The starting design is a nanobody modelled against a bacterial DUF2325 domain-containing protein. Every structure and binding effect described here is computed, not measured.

Target sequence: MSVAILGGMDRLKSYYVKQGRDLGFSNVKVFSRKFPDMVKRLKSYGGIVICTKNVAHTMVEGTVRMAQVNGIPIARTHSNSVSAMKECMKKMSN

Starting nanobody: QVQLVESGGGSVQAGGSLRLSCAASGQTFNINRMGWFRQAPGKEREGVAALTVGDGSTYYADSVKGRFTVSLDNAKNTVYLQMNSLKPEDTALYYCAALDYRDTDTGIVVERFYWGQGTQVTVSA

Modelled complex:
Amino acid sequence: MSVAILGGMDRLKSYYVKQGRDLGFSNVKVFSRKFPDMVKRLKSYGGIVICTKNVAHTMVEGTVRMAQVNGIPIARTHSNSVSAMKECMKKMSN
Amino acid sequence: QVQLVESGGGSVQAGGSLRLSCAASGQTFNINRMGWFRQAPGKEREGVAALTVGDGSTYYADSVKGRFTVSLDNAKNTVYLQMNSLKPEDTALYYCAALDYRDTDTGIVVERFYWGQGTQVTVSA
């Protein structure tokens, strides 16, 4: 019931979170920067959205590998828009 | 969601054969790759064999080429692993895996791996 969003635009974070909560996610967290133990933190989420437009390749690689091993769904988009993030979260939960 | 149910594991002597099965059920429409991984104690999980549903192409780890055969029964959504000429080094927990991959026409890609519970294969000298 929780989702992590990697990337997106800082000024749109509250809109991303609102859309996810409106879709019924209990927790929506936006991660715009890499930090130590990020992959371990992300393991606790039920799904991961990646905005490929502004996320470093090295951040993506470790996350994808972890998600595959743990059966965590991934949705990817090249758009920063609120509508693209909403669609990612919607398709991931079905 | 997709459920994977594995069967066919067991104990055999070196040189023997086993056939593993993995039945997929649930929302299987977007499953486009199925296969087998294995993990021996103290080692990382490694890919053993896989099959792409659409074109039937296969992959085999070098250590199993010529001895193992992966196949798919589309009507039953079941992937098989025929293991011949088994060696003690083939001893491992064998996992079925299925890839749900969707490339939407809206520029969104969604993917998820599904894993079975694992079935033990033990090959004695």

Residues are numbered sequentially along each chain, not by an antibody scheme. The binder's CDR3 lies along a target strand, with Val109 and Glu111 making backbone hydrogen bonds to the target's Arg76 and Ile74. On one side, the binder's Ile108 meets a target helix at Glu87 and Cys88. On the other, its Phe113 and framework Trp115 rest against target Gln68 and Val69. This design is the first parent sequence.

## Step 1: Y101W+I108P

The Y101W+I108P variant shows sharply reduced predicted binding and has no reliable pose. In the parent, Tyr101 grazes target Arg76, while Ile108 packs against target Glu87 and Cys88. Proline might distort the backbone beside the paired strand, but the two effects cannot be separated.

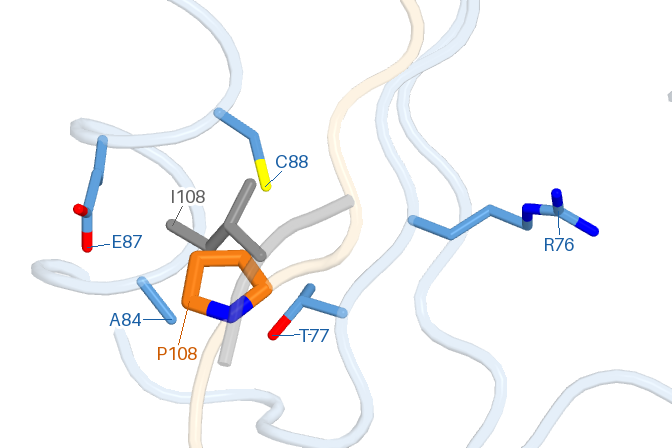
I108P near target Arg76, Glu87 and Cys88, with the old side chain gray, the new one orange and target residues blue. These views use one predicted model apiece and draw its polar contacts as dashes; only those that persist from model to model count as bonds in the text.

## Step 2: E111D

The E111D variant is a worse predicted binder than the parent sequence. Asp111 keeps the backbone bond to target Ile74 and the salt bridge to target Arg76. The binder's Phe37 gains contacts, but its Val110 leaves target Ala75 and its Arg112 leaves target Gly71 and Pro73. In this background, the shorter acid may unsettle its neighbours.

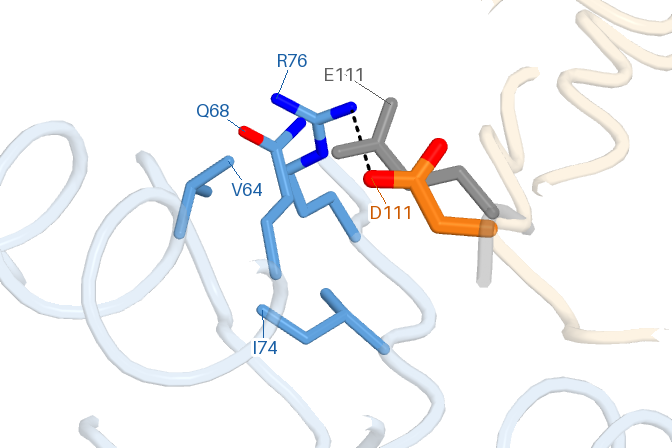
E111D with target Ile74 and Arg76.

## Step 3: V110L+F113W

Given V110L+F113W, the binder is expected to bind more strongly. Leu110 keeps valine's contact with target Ala75 and adds Lys91, while Trp113 extends from target Gln68 to Gly71 and Ile72. The pose shifts, bringing the binder's Arg33 and Phe37 onto the target helix and drawing its Arg112 off the neighbouring loop. Both larger side chains plausibly bury more surface, though neither can be credited alone. This variant becomes the parent sequence.

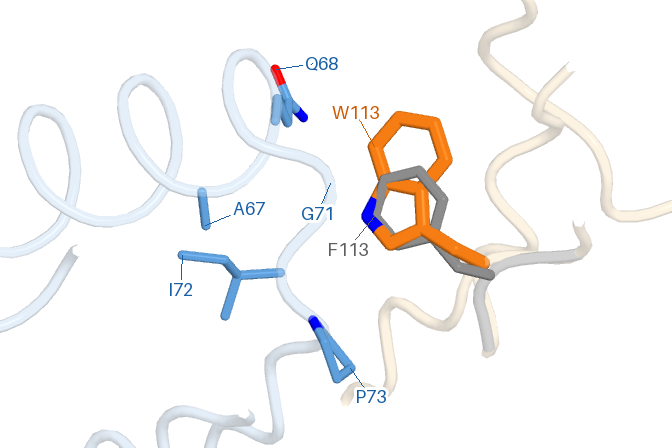
F113W near target Gln68, Gly71 and Ile72, with the old binder laid onto the new pose.

## Step 4: Y59L+I108R

The Y59L+I108R variant shows far weaker modelled binding and cannot be placed with confidence. The parent's Tyr59, in CDR2, covers target Val69, and its Ile108 now touches target Glu87, Cys88 and Lys91. Arginine may suit that packing role poorly, although losing the tyrosine ring could also matter.

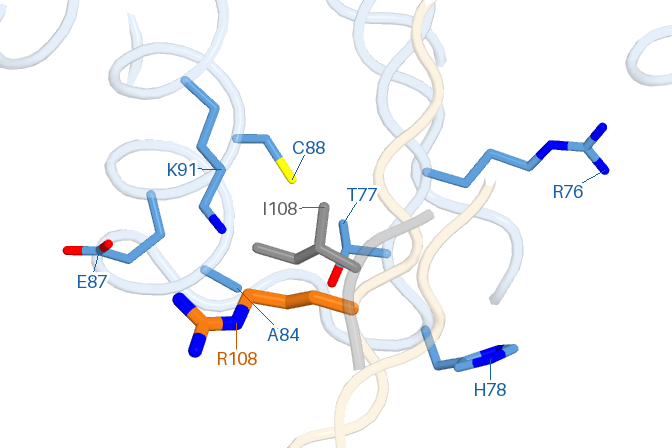
I108R near target Glu87, Cys88 and Lys91.

## Step 5: L110A

Against this target, L110A is computed to be a much worse binder than the parent sequence. Ala110 still touches target Lys91 but loses Ala75, and the binder's Ile108 slips off Lys91. A methyl group seems too small to fill the space between the target's strand and helix.

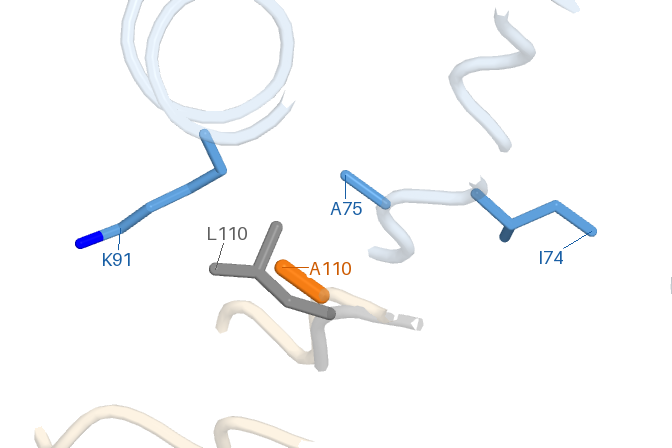
L110A with target Ile74, Ala75 and Lys91.

## Step 6: G107N+R112F

With G107N+R112F, the binder is predicted to bind far less strongly, and its pose is uncertain. The parent's Gly107 only brushes target Arg76 and Thr77. Its Arg112 hydrogen-bonds to the backbone of target Lys91 and rests on Asn94. Phenylalanine's ring cannot make that bond, but the pair leaves the cause open.

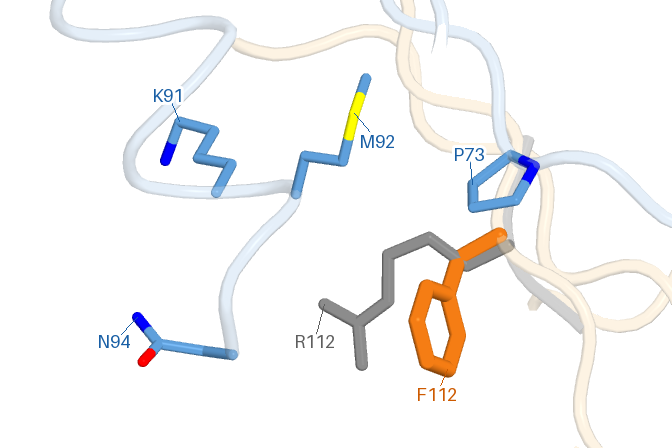
R112F near target Pro73, Lys91 and Asn94.

## Step 7: V109D

The V109D variant shows a large drop in predicted binding. Asp109 keeps the backbone bond to target Arg76 but loses valine's packing against it, and no salt bridge forms in exchange. Arginine has a long hydrocarbon stem, which a nonpolar, strand-favoring residue probably suits better here than an acid does.

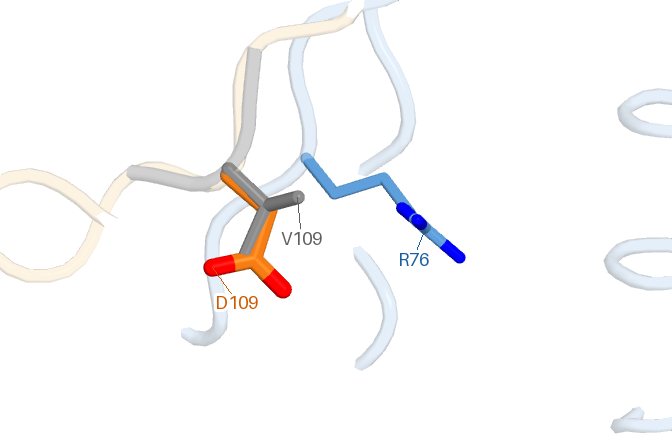
V109D beside target Arg76.

## Step 8: I108L+E111Q

The I108L+E111Q variant is modelled as a far poorer binder than the parent sequence, with no dependable pose. Leucine moves the branch point of the side chain that meets the target's Glu87 helix, and glutamine removes the charge that pairs with target Arg76. Either could be costly.

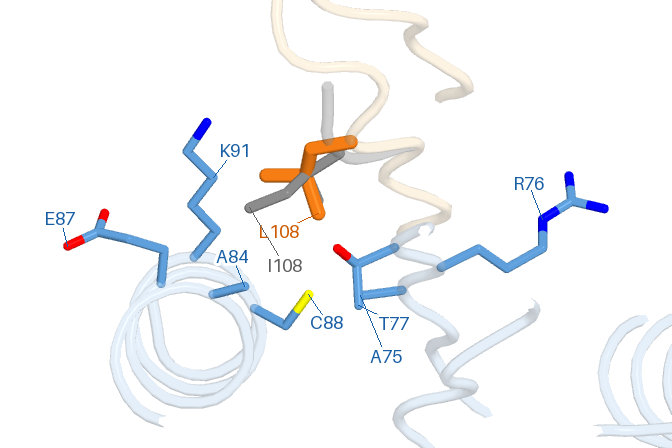
I108L near target Ala75, Glu87, Cys88 and Lys91.

## Step 9: R33K+I108L

If the binder carries R33K+I108L, it is expected to bind much less strongly. No trustworthy pose emerges. The parent's Arg33, in CDR1, leans on target Gln68, across the site from Ile108. A second loss involving Leu108 hints that isoleucine's shape matters.

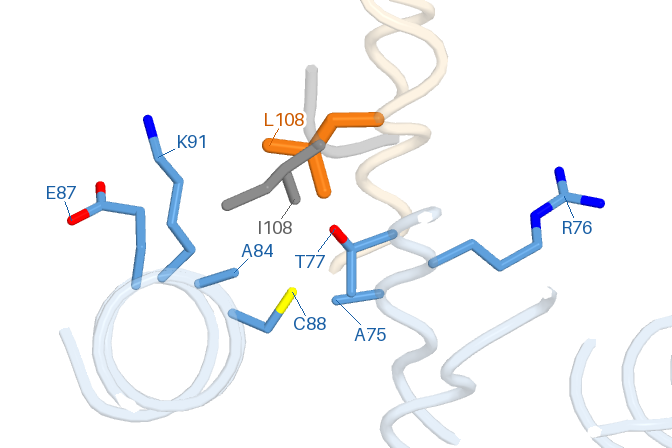
I108L with target Arg76, Glu87, Cys88 and Lys91.

## Step 10: R33N+L110S

The R33N+L110S variant shows greatly reduced computed binding and no settled placement. Asparagine shortens the side chain that reaches target Gln68, and serine puts a small polar group where leucine meets target Ala75 and Lys91. The result agrees with L110A, though it does not isolate serine.

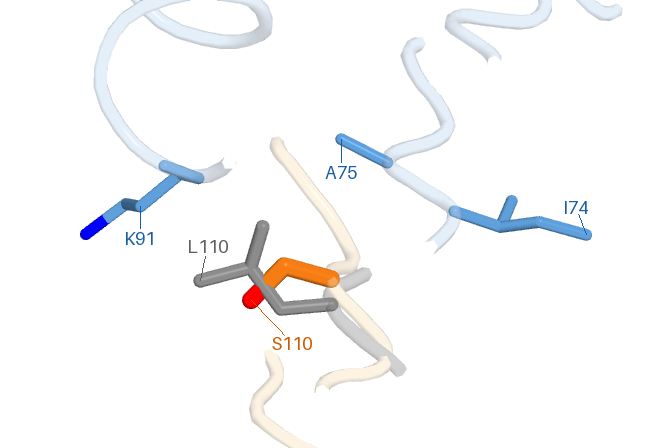
L110S near target Ile74, Ala75 and Lys91.

## Step 11: E111W+W113L

Compared with the parent sequence, E111W+W113L is a much worse predicted binder, and its position on the target is unresolved. The pair removes both the acid facing target Arg76 and the broad ring covering target Gln68, Gly71 and Ile72. Either loss might weaken this end of CDR3.

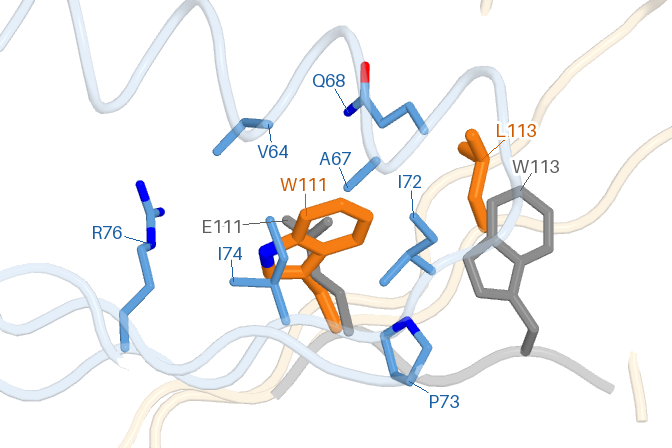
E111W+W113L near target Gln68, Ile72, Ile74 and Arg76.

## Step 12: G107L+I108L

With G107L+I108L, the binder should bind far less strongly by the prediction, which yields no convincing pose. Leu107 adds bulk near target Arg76 and Thr77, while Leu108 again reshapes the contact with the target's Glu87 helix. The shared Leu108 remains a suspect.

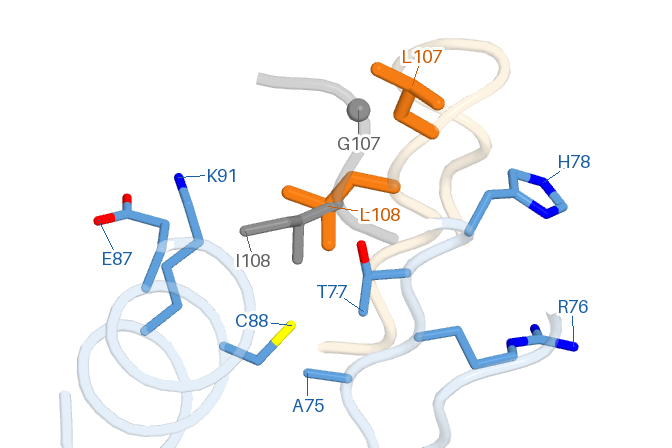
G107L+I108L near target Arg76, Thr77, Glu87 and Cys88.

## Step 13: R33K

The R33K variant shows roughly unchanged predicted binding. Lys33 gives up target Gln68, and the binder's Phe37 loses its contacts, while its Trp115 gains Gln68 and its Arg112 gains target Pro73. This tolerance points toward I108L as the cause of the loss in step 9. The parent sequence keeps Arg33.

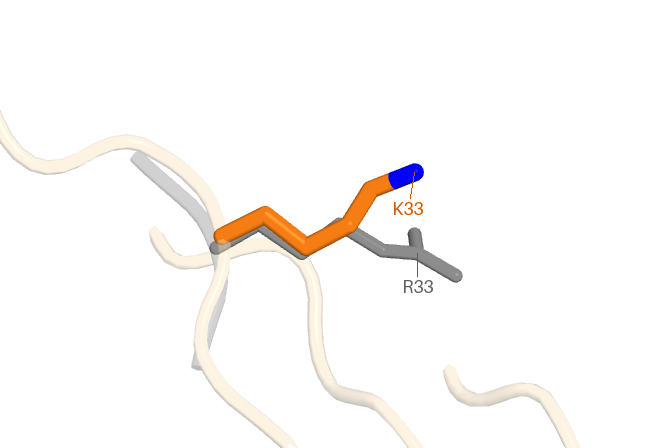
R33K with the old binder laid onto the new pose and no target residue close enough to draw.

## Step 14: R112V

The R112V variant is computed to be about as good a binder as the parent sequence. Val112 loses the contacts with target Lys91 and Asn94 and only skims Pro73, while the binder's Ile108 also leaves Lys91. Arginine's hydrogen bond therefore looks dispensable and is unlikely to explain step 6. The substitution is not kept.

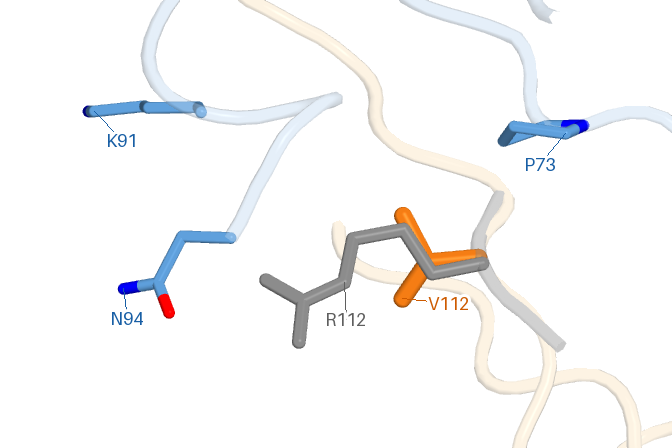
R112V with target Pro73, Lys91 and Asn94.

## Step 15: V109I+E111D

Given V109I+E111D, the binder is predicted to bind more strongly. Ile109 preserves valine's backbone bond and packing with target Arg76. Asp111 keeps its backbone bond and salt bridge and now also packs against target Ile74, while the binder's Trp113 gains a hydrogen bond to the backbone of target Ile72. E111D was unfavorable in step 2, so its effect may depend on its neighbours, or Ile109 may outweigh it. This variant becomes the parent sequence.

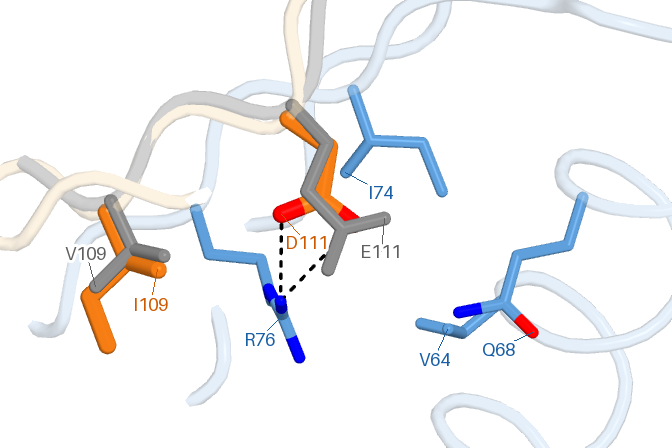
V109I+E111D with target Ile74 and Arg76.

## Step 16: Y59R+G107Y

The Y59R+G107Y variant shows much lower modelled binding and lacks a credible pose. Arginine replaces the ring on target Val69, and tyrosine adds bulk where glycine skirts target Arg76, Thr77 and His78. Which matters more is unknown.

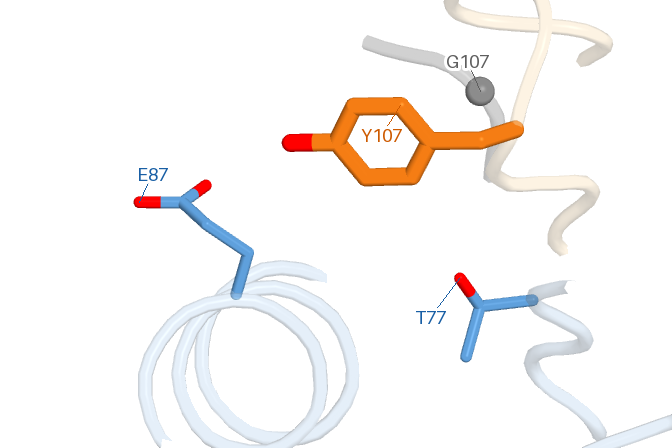
G107Y near target Thr77 and Glu87.

## Step 17: Y101R

The Y101R variant is a better predicted binder than the parent sequence. Tyr101 makes only glancing contact with target Arg76, and Arg101 puts a positive charge near that same residue. Like charges ordinarily repel, so the contacts do not explain the gain. This variant becomes the parent sequence.

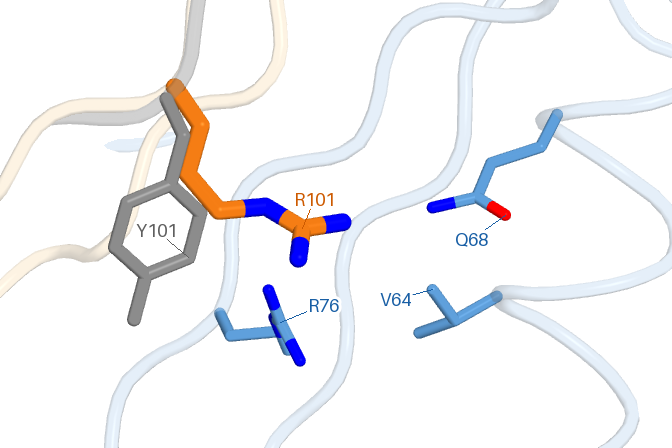
Y101R with target Val64, Gln68 and Arg76.

## Step 18: Y59D+G107R

With Y59D+G107R, the binder is expected to bind about as strongly as before. Asp59 trades packing on target Val69 for a salt bridge to target Arg65, and Arg107, like glycine, hardly touches the target. Neither original residue appears indispensable, at least in this combination. The parent sequence stays the same.

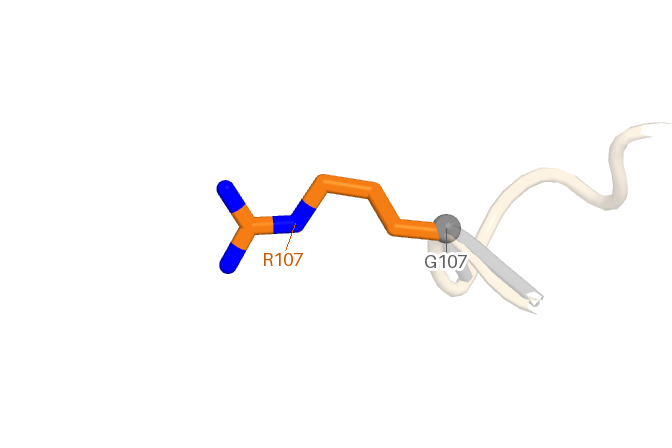
G107R, with no target residue near enough to be shown.

## Step 19: R33T+W113F

The R33T+W113F variant shows reduced predicted binding. Thr33 loses target Gln68. Phe113 still covers target Gln68, Gly71 and Ile72, but loses Pro73 and the hydrogen bond to Ile72, having no ring NH to donate. Since R33K shed the Gln68 contact harmlessly, the smaller ring is the likelier cause, though it is not tested alone. Neither substitution is kept.

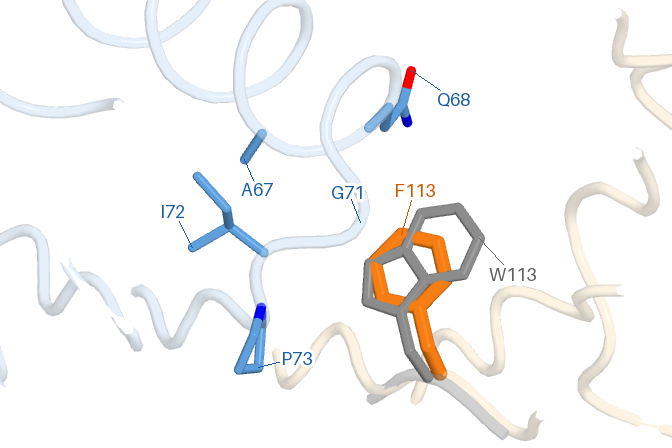
W113F with target Gln68, Gly71, Ile72 and Pro73.

## The resulting design

The best design comes from step 17 and carries Y101R+V109I+V110L+E111D+F113W. It is predicted to bind far better than the start, with a confidently modelled interface.

Final nanobody: QVQLVESGGGSVQAGGSLRLSCAASGQTFNINRMGWFRQAPGKEREGVAALTVGDGSTYYADSVKGRFTVSLDNAKNTVYLQMNSLKPEDTALYYCAALDRRDTDTGIILDRWYWGQGTQVTVSA

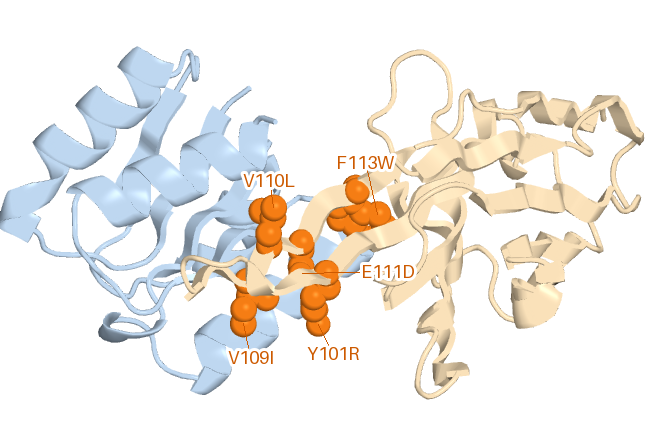
The final complex, with the target pale blue, the binder pale orange and side chains that differ from the start as orange spheres.

## What this target wants

The predictions favor a CDR3 that pairs its backbone with the target's Ile74 to Arg76 strand, with binder positions 108 to 113 carrying most of the interface. They favor isoleucine at 108 against the target's Glu87 helix, a branched nonpolar residue at 109 on target Arg76, and leucine at 110 spanning target Ala75 and Lys91. At 111 they favor an acid facing target Arg76, with the preferred length apparently depending on context. At 113 they favor tryptophan, which covers the target's Gly71 to Pro73 loop and hydrogen-bonds to it. Arginine at binder position 101 is also favored, for no evident reason.

Binder positions 33 and 112 accept some change, as do 59 and 107 in one pairing. The predictions argue against shrinking 110 or placing an acid at 109. They also discourage replacing Ile108, even with leucine, or removing the charge at 111, although that evidence comes only from paired substitutions.